The starting design was a helical minibinder of 76 residues, directed at an ERF superfamily protein, or possibly a single domain of one. It could not be placed on this target with any confidence. All structures and changes in binding described here were predictions, not measurements.

Target sequence: MEIYKKLLNIQKEVKGLSKDKSSHNYDYVTGNKLLSFIKPIMDEQGLLLKTEILDIENTRQDYKTKFGEKSEILSKVMMRFTWVDTETGETDVNLFGANGQNDWEKGLGSALTYAERYFLLKYFHIATDEDDVDNAERKQKEEEELKGNKERLLERLKVCDSIEMLNKTFNDFSTSEKALTQSEKSTMHLAILNKSLTSCDTLEKLAATYKSFSKPEQTATVKIKDEMKLKLTPKTA

Starting binder sequence: SEERRRIRRRYREAVEEEFERFKNALDELYRDYERSGGGDEADEEFIEHKDLLWAALAQALKQLYEQYEEELEELN

Backbone model:
Amino acid sequence: MEIYKKLLNIQKEVKGLSKDKSSHNYDYVTGNKLLSFIKPIMDEQGLLLKTEILDIENTRQDYKTKFGEKSEILSKVMMRFTWVDTETGETDVNLFGANGQNDWEKGLGSALTYAERYFLLKYFHIATDEDDVDNAERKQKEEEELKGNKERLLERLKVCDSIEMLNKTFNDFSTSEKALTQSEKSTMHLAILNKSLTSCDTLEKLAATYKSFSKPEQTATVKIKDEMKLKLTPKTA
Amino acid sequence: SEERRRIRRRYREAVEEEFERFKNALDELYRDYERSGGGDEADEEFIEHKDLLWAALAQALKQLYEQYEEELEELN
């Protein structure tokens, strides 16, 4: 598949970097800045890396300090990292778990930072694993079965014409069914929001519609809202 | 050609801007989540909202790639 040739090229570039650096510099590049290093290569080849949080588990750890009771959070996250070849539509899907423990602000952030960093390091060390040839047929069969189930679930979501109906239908799915369809559900959610904005024919309706959105929904749609505001604003004085 | 290089540079810069927008929005979402104190409902809301921001990023990146491809095709 064309996508794996592109990913192999990224691995070659990363391997060349490690040969040119001391162990101290190599750790810095691969651990903290690896994605920024490979971004130009991704752009050149039409690749993107999609990041999804599938599950979060938090466990409280309570203890005493001289100022009273204090809590830290152990955050366990399950993530899905999907390489997308935007030229061919080919994808490479990877599940990955990570942990972080800190105060409330840092626990989840630590887990997500660890997951992305370690995924990239592990992925590009594994990208040339030729023993996966025998497993490729099992992997492909499993993917075809999941695709059939996924398409059935997506048909149920496609008939939804409101956020409320979409959420109600999606919330009836099992955890695994949610994981299979969460990306497309989110795309449908965004499309419904965008349609409600582009259907506005006055600045007053636009403002009221946008104000009714949640904060993340506002962030996700702000570009379209601003474009509609400009379109609906009279030009003449 | 030089025009092809200009098209690629504009594309790369636009993509970087969209990733920075996404990163900033995600950082704010983490802060809101942590202020909520967590729990099953807050966890599900965080996942839903992060996926919504990801869908917005994916839409923006797709549109940028389509514009980039169209501009390259018009040079031919």

Each mutant was made from, and compared with, the best design so far, called the parent.

## Mutant 1: Q59W

Q59W, in the binder's second helix, ranked about level with the starting design. Exchanging a polar amide for a large aromatic ring left the binder without a reliable placement, and the replacement was dropped.

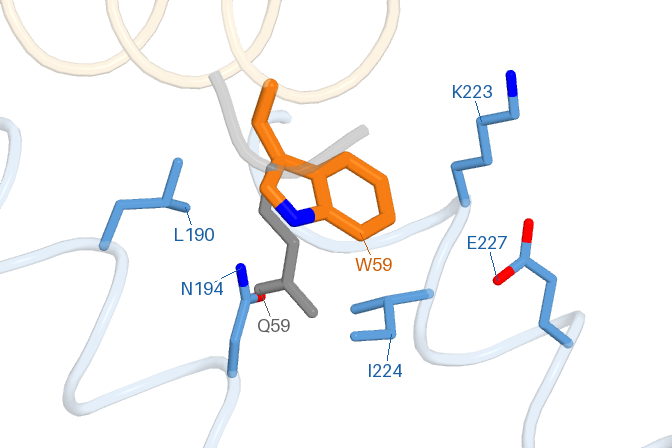
Q59W is shown with the old side chain in gray, the new one in orange, and target residues including Leu190, Asn194 and Lys223 in blue. Here and below, any dashes link polar atoms that lie close in one sampled model; some don't hold up in repeat predictions, and the text doesn't count them.

## Mutant 2: D51S

D51S, also in helix 2, was predicted to strengthen binding. The binder now took a defined position, with its Ser51 lying against target Gln182 and hydrogen bonding to that residue's backbone and to target Ser186. A hydroxyl can donate a hydrogen bond and is easier to bury than a carboxylate, which may explain the gain. This mutant became the parent.

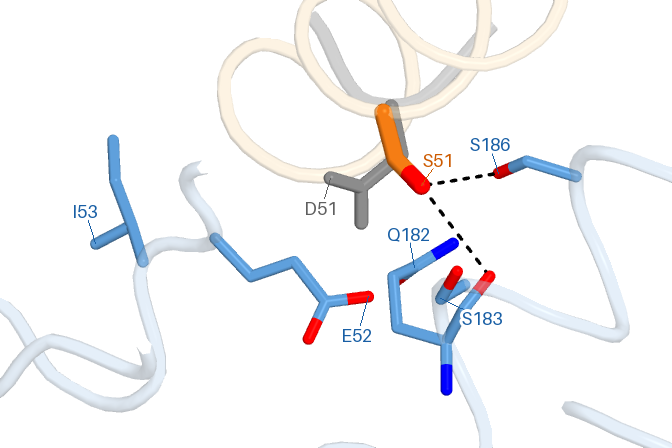
D51S is shown with target residues including Gln182, Ser183 and Ser186.

## Mutant 3: F19M+A56Q

F19M+A56Q ranked worse and was discarded. In the parent, Phe19 of helix 1 had no stable partner, while Ala56 of helix 2 rested on target Ala220. The mutant had no dependable placement. Glutamine may have crowded the close approach of two alanines, but its effect was not isolated.

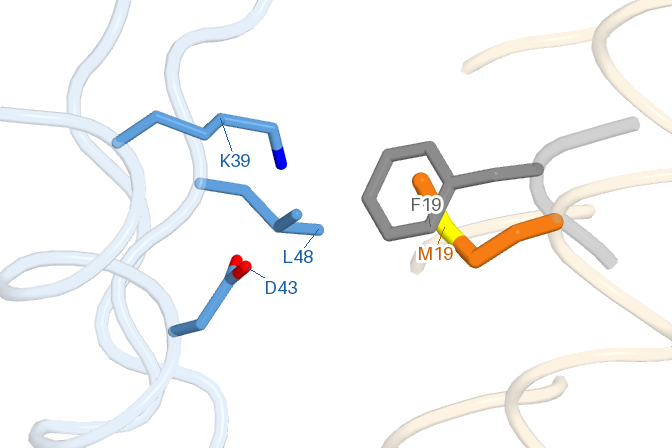
F19M is shown with target Lys39, Asp43 and Leu48.

## Mutant 4: E28L+L52M

E28L+L52M was expected to hurt binding, so the parent stayed. Binder Glu28, in helix 1, had formed a salt bridge with target Lys215, and binder Leu52, in helix 2, had nestled among target His189, Leu190, Glu217 and Ala220. The mutant's position was uncertain. Either the lost charge or the exchange of branched leucine for flexible methionine could have been responsible.

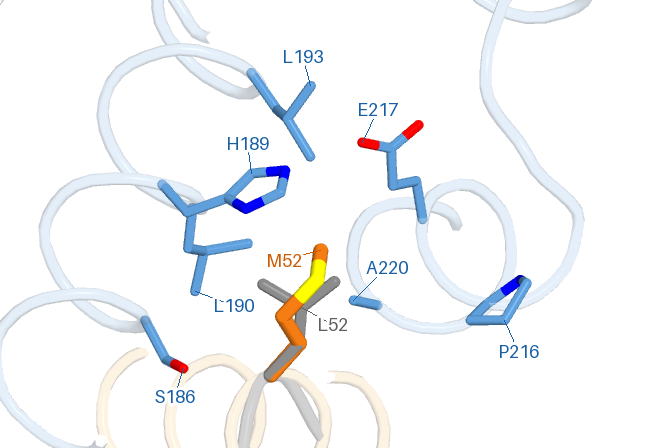
L52M is overlaid on the parent's pose, with target His189, Leu190, Glu217 and Ala220.

## Mutant 5: A55Y+A56Y

Weaker binding was predicted for A55Y+A56Y, which was set aside. These neighboring helix 2 alanines had touched target Ser186 and Ala220, respectively. With two tyrosines the binder no longer settled in a clear position, perhaps because the rings needed more room than the interface offered.

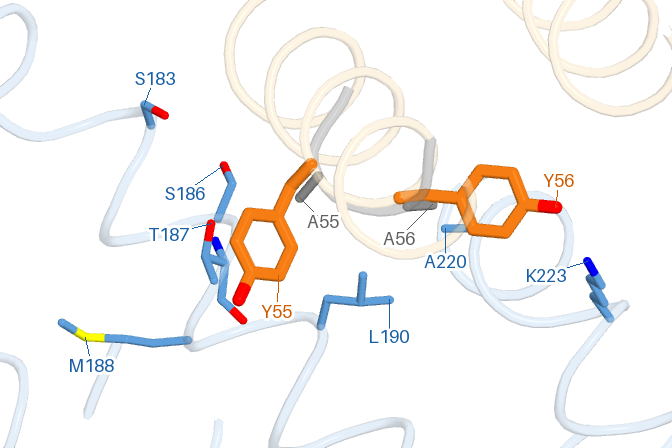
A55Y+A56Y is overlaid on the parent's pose, with target Ser186, Leu190 and Ala220.

## Mutant 6: A55L+L57F

A55L+L57F left the ranking essentially unchanged and was not kept. In helix 2, Leu55 met target Thr187 and Leu190 in place of Ser186, and Phe57 reached target Leu112 from a previously unengaged position. The binder shifted, gaining contacts through its Glu48 and His49, while its Leu52 left target Glu217 and Ala220 and its Gln59 left target Leu190. Gains and losses may have cancelled.

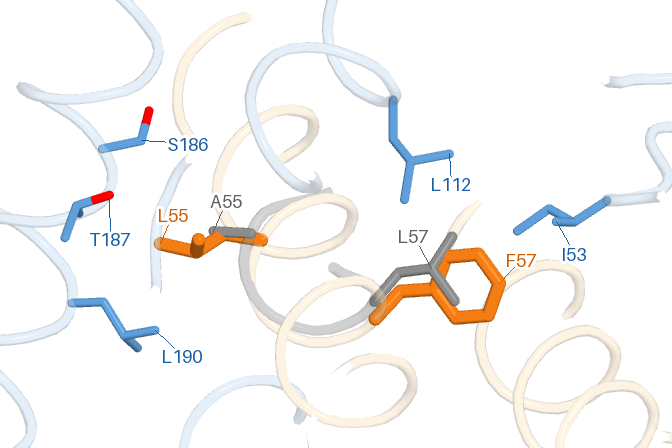
A55L+L57F is shown with target Leu112, Thr187 and Leu190, the parent overlaid on the new pose.

## Mutant 7: E48S+K62I

The helix 2 pair E48S+K62I was expected neither to help nor to hurt, and the parent remained. Binder Glu48 had formed a salt bridge with target Lys185, whereas serine only grazed that region. Binder Lys62 had lacked a regular partner, and isoleucine merely brushed target Glu72 and Ile73. Because the binder sat differently, the result said little about the value of the salt bridge itself.

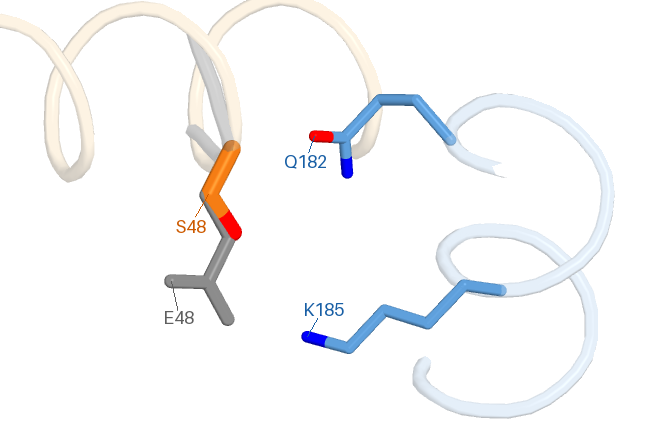
E48S is shown with target Gln182 and Lys185, the parent overlaid on the new pose.

## Mutant 8: Y30L+L52F

Y30L+L52F ranked worse and was dropped. Tyr30 in helix 1 had made no lasting target contact, whereas binder Leu52 had occupied the site around target Leu190 and Ala220. The mutant could not be placed reliably. As with methionine, a poorer fit at position 52 was plausible, but both tests included a second replacement.

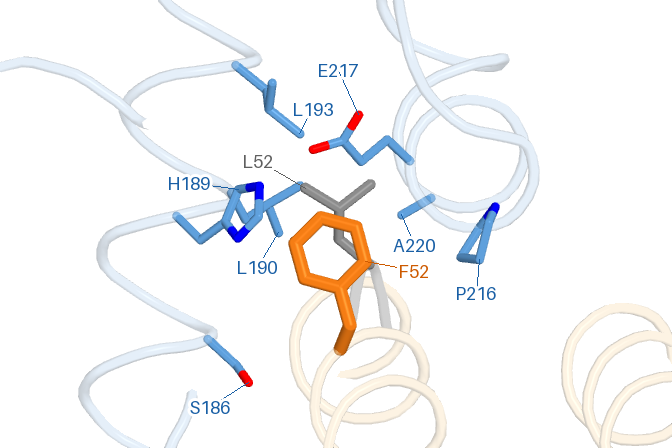
L52F is shown with target His189, Leu190, Glu217 and Ala220.

## Mutant 9: S51Y

S51Y made little difference to predicted binding, so serine was retained. As the binder shifted, tyrosine gave up serine's hydrogen bonds for new ones to the backbone of target Ile56 and Asn58, while still touching target Gln182. That both a small and a large hydroxyl-bearing residue served here suggested that aspartate's drawback had been charge rather than size.

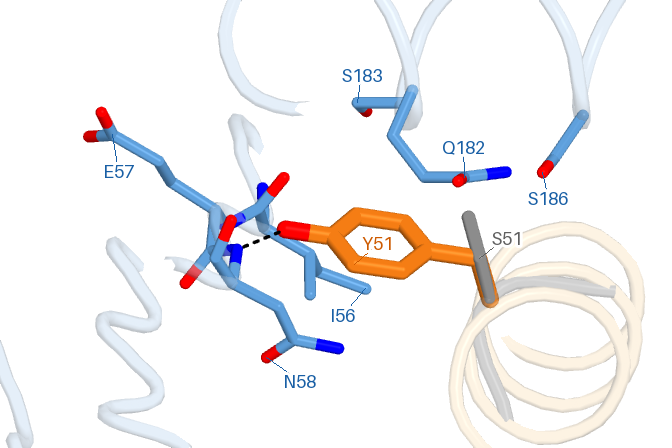
S51Y is shown with target Ile56, Asn58 and Gln182, the parent overlaid on the new pose.

## Mutant 10: L53R+K62I

L53R+K62I was predicted to weaken binding greatly and was rejected. Leu53 of helix 2 had leaned on target Thr219, binder Lys62 had been free, and the mutant lost any defined position. Since K62I had been tolerated alongside E48S, the likelier cause was arginine bringing a charge into a nonpolar contact.

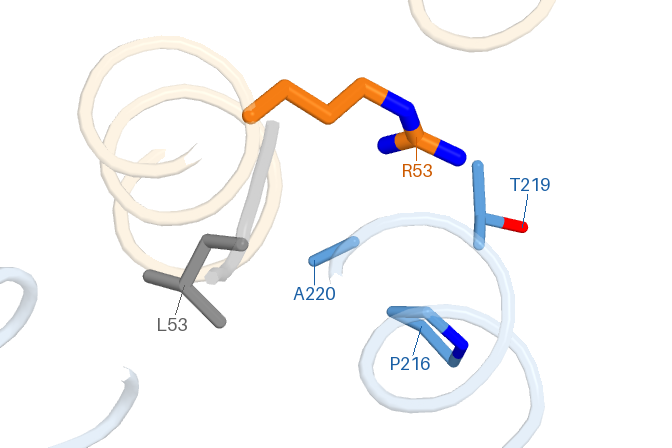
L53R is shown with target Pro216, Thr219 and Ala220.

## Mutant 11: E18D

E18D, in helix 1, ranked better. Glutamate had formed a salt bridge with target Lys223, and aspartate preserved it while also packing against the lysine as the binder shifted. The shorter, less flexible side chain may have allowed a snugger pairing. The new parent carried D51S+E18D.

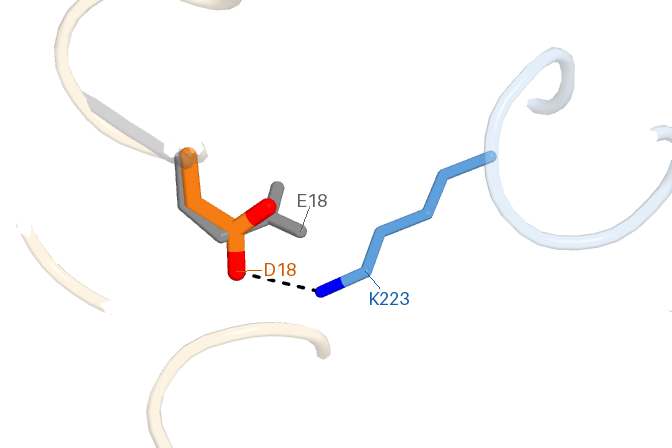
E18D is shown with target Lys223, the parent overlaid on the new pose.

## Mutant 12: F19I+K50I

No clear change in binding was predicted for F19I+K50I, and it was not adopted. Neither original residue had engaged the target consistently. In a different binding arrangement, Ile19 of helix 1 skimmed target Leu48, and Ile50 of helix 2 lay against target Ile53. These new hydrophobic contacts brought no evident net benefit.

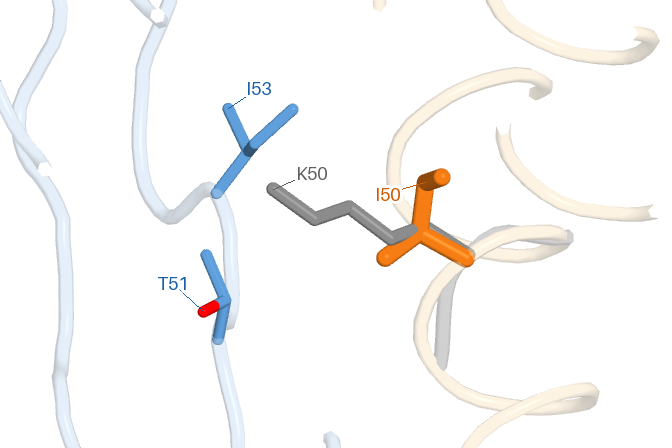
K50I is shown with target Thr51 and Ile53, the parent overlaid on the new pose.

## Mutant 13: A55R

A55R ranked alongside the parent, which was kept. Where the helix 2 alanine had touched target Ser186, arginine hydrogen bonded to target Ser183 and Thr187. The binder moved and gained contacts through its Arg8 and Tyr11. However, its Asp18 lost packing on target Lys223, and its Ser51 and Gln59 lost hydrogen bonds to target Ser186 and Asn194, apparently an even trade.

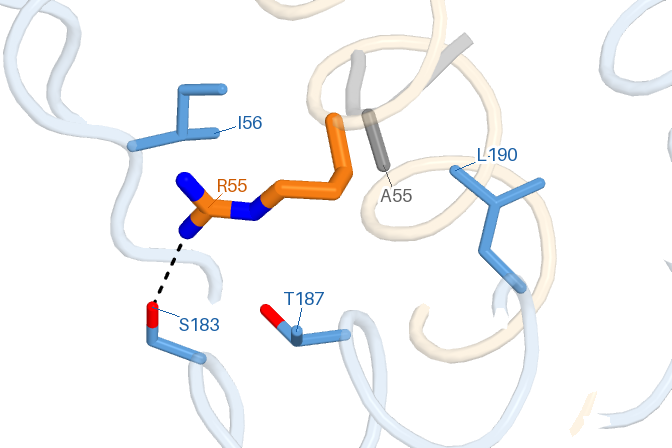
A55R is shown with target Ser183 and Thr187, the parent overlaid on the new pose.

## Mutant 14: F19R+W54M

F19R+W54M was expected to help binding, and both replacements passed into the parent. Binder position 19 still had no stable partner. In helix 2, Trp54 had lain against target Ile53 and Leu112, whereas methionine met target Thr51. With the accompanying shift, binder Arg21 reached target Val222, and binder Phe22 and Ala25 reached target Thr219, although binder Asp18 lost its packing on target Lys223. Removing the bulky ring may have let the helices resettle, but neither replacement was tested alone.

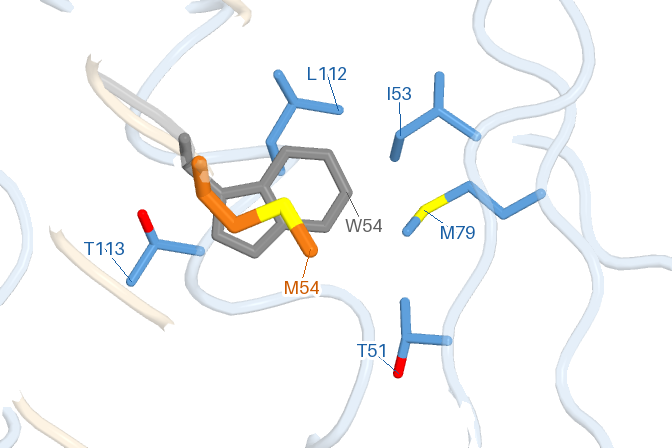
W54M is shown with target Thr51, Ile53 and Leu112.

## Mutant 15: L53F+Y65W

Stronger binding was predicted for L53F+Y65W, both in helix 2, and this mutant became the parent. Binder Phe53 rested on target Pro216 and Thr219, just as leucine had, and position 65 stayed out of regular contact. The binder shifted, and its Arg21 and Phe22 lost packing. Aromatic rings often fit well against proline, but the contacts did not explain the gain or show which replacement supplied it.

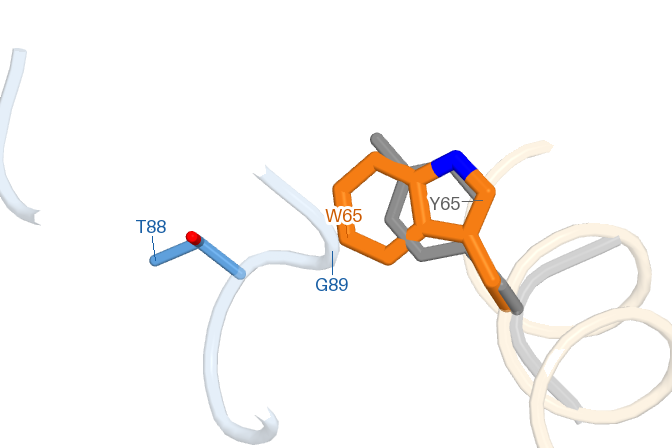
Y65W is shown with target Thr88 and Gly89, the parent overlaid on the new pose.

## Mutant 16: I47H+A56Y

I47H+A56Y ranked worse and was not carried forward. In helix 2, His47 maintained isoleucine's contact with target Gln182, while Tyr56 touched target Ala220 but lost alanine's contact with target Leu190. A salt bridge gained between binder Glu28 and target Lys215 evidently did not compensate. Every mutant that enlarged Ala56 had fared worse, suggesting limited room, although each carried another replacement.

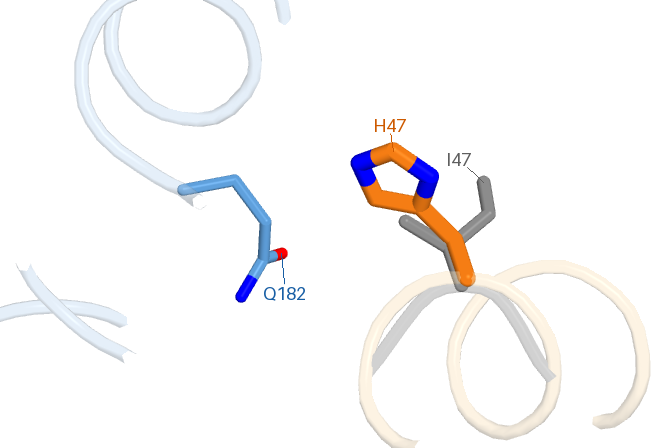
I47H is shown with target Gln182, the parent overlaid on the new pose.

## The resulting design

The best design was mutant 15, carrying E18D+F19R+D51S+L53F+W54M+Y65W. It ranked far better than the start and had a confidently predicted interface.

Final binder sequence: SEERRRIRRRYREAVEEDRERFKNALDELYRDYERSGGGDEADEEFIEHKSLFMAALAQALKQLWEQYEEELEELN

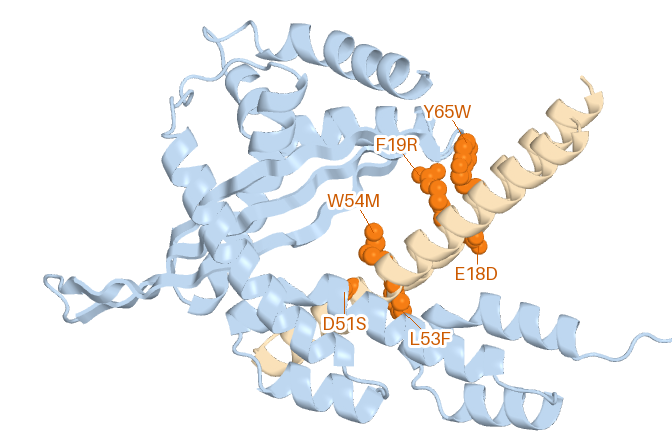
The final complex is shown with the target in pale blue, the binder in pale orange, and side chains that differ from the start as orange spheres.

The predictions favored a binder whose second helix carried the interface, with a nonpolar center. Binder Leu52 fitted among target His189, Leu190, Glu217 and Ala220, binder Phe53 covered target Pro216 and Thr219, and the small binder Ala56 lay against target Leu190 and Ala220. Binder Ala55, on target Ser186, was more tolerant, accepting leucine or arginine without clear benefit.

Beside this center, the favored residue at binder position 51 was a neutral hydrogen bond donor, with serine engaging target Gln182 and Ser186. Binder Ile47 also touched Gln182, and binder Gln59 hydrogen bonded to target Asn194. The binder's acidic Glu44, Glu48 and Asp18 paired with target Lys178, Lys185 and Lys223, respectively, the shorter acid being preferred at position 18.

The predictions argued against aspartate at binder position 51 and, on the less direct evidence of paired replacements, against arginine at 53, bulk at 56, and methionine or phenylalanine at 52. They did not favor adding contacts at the cost of those already in place.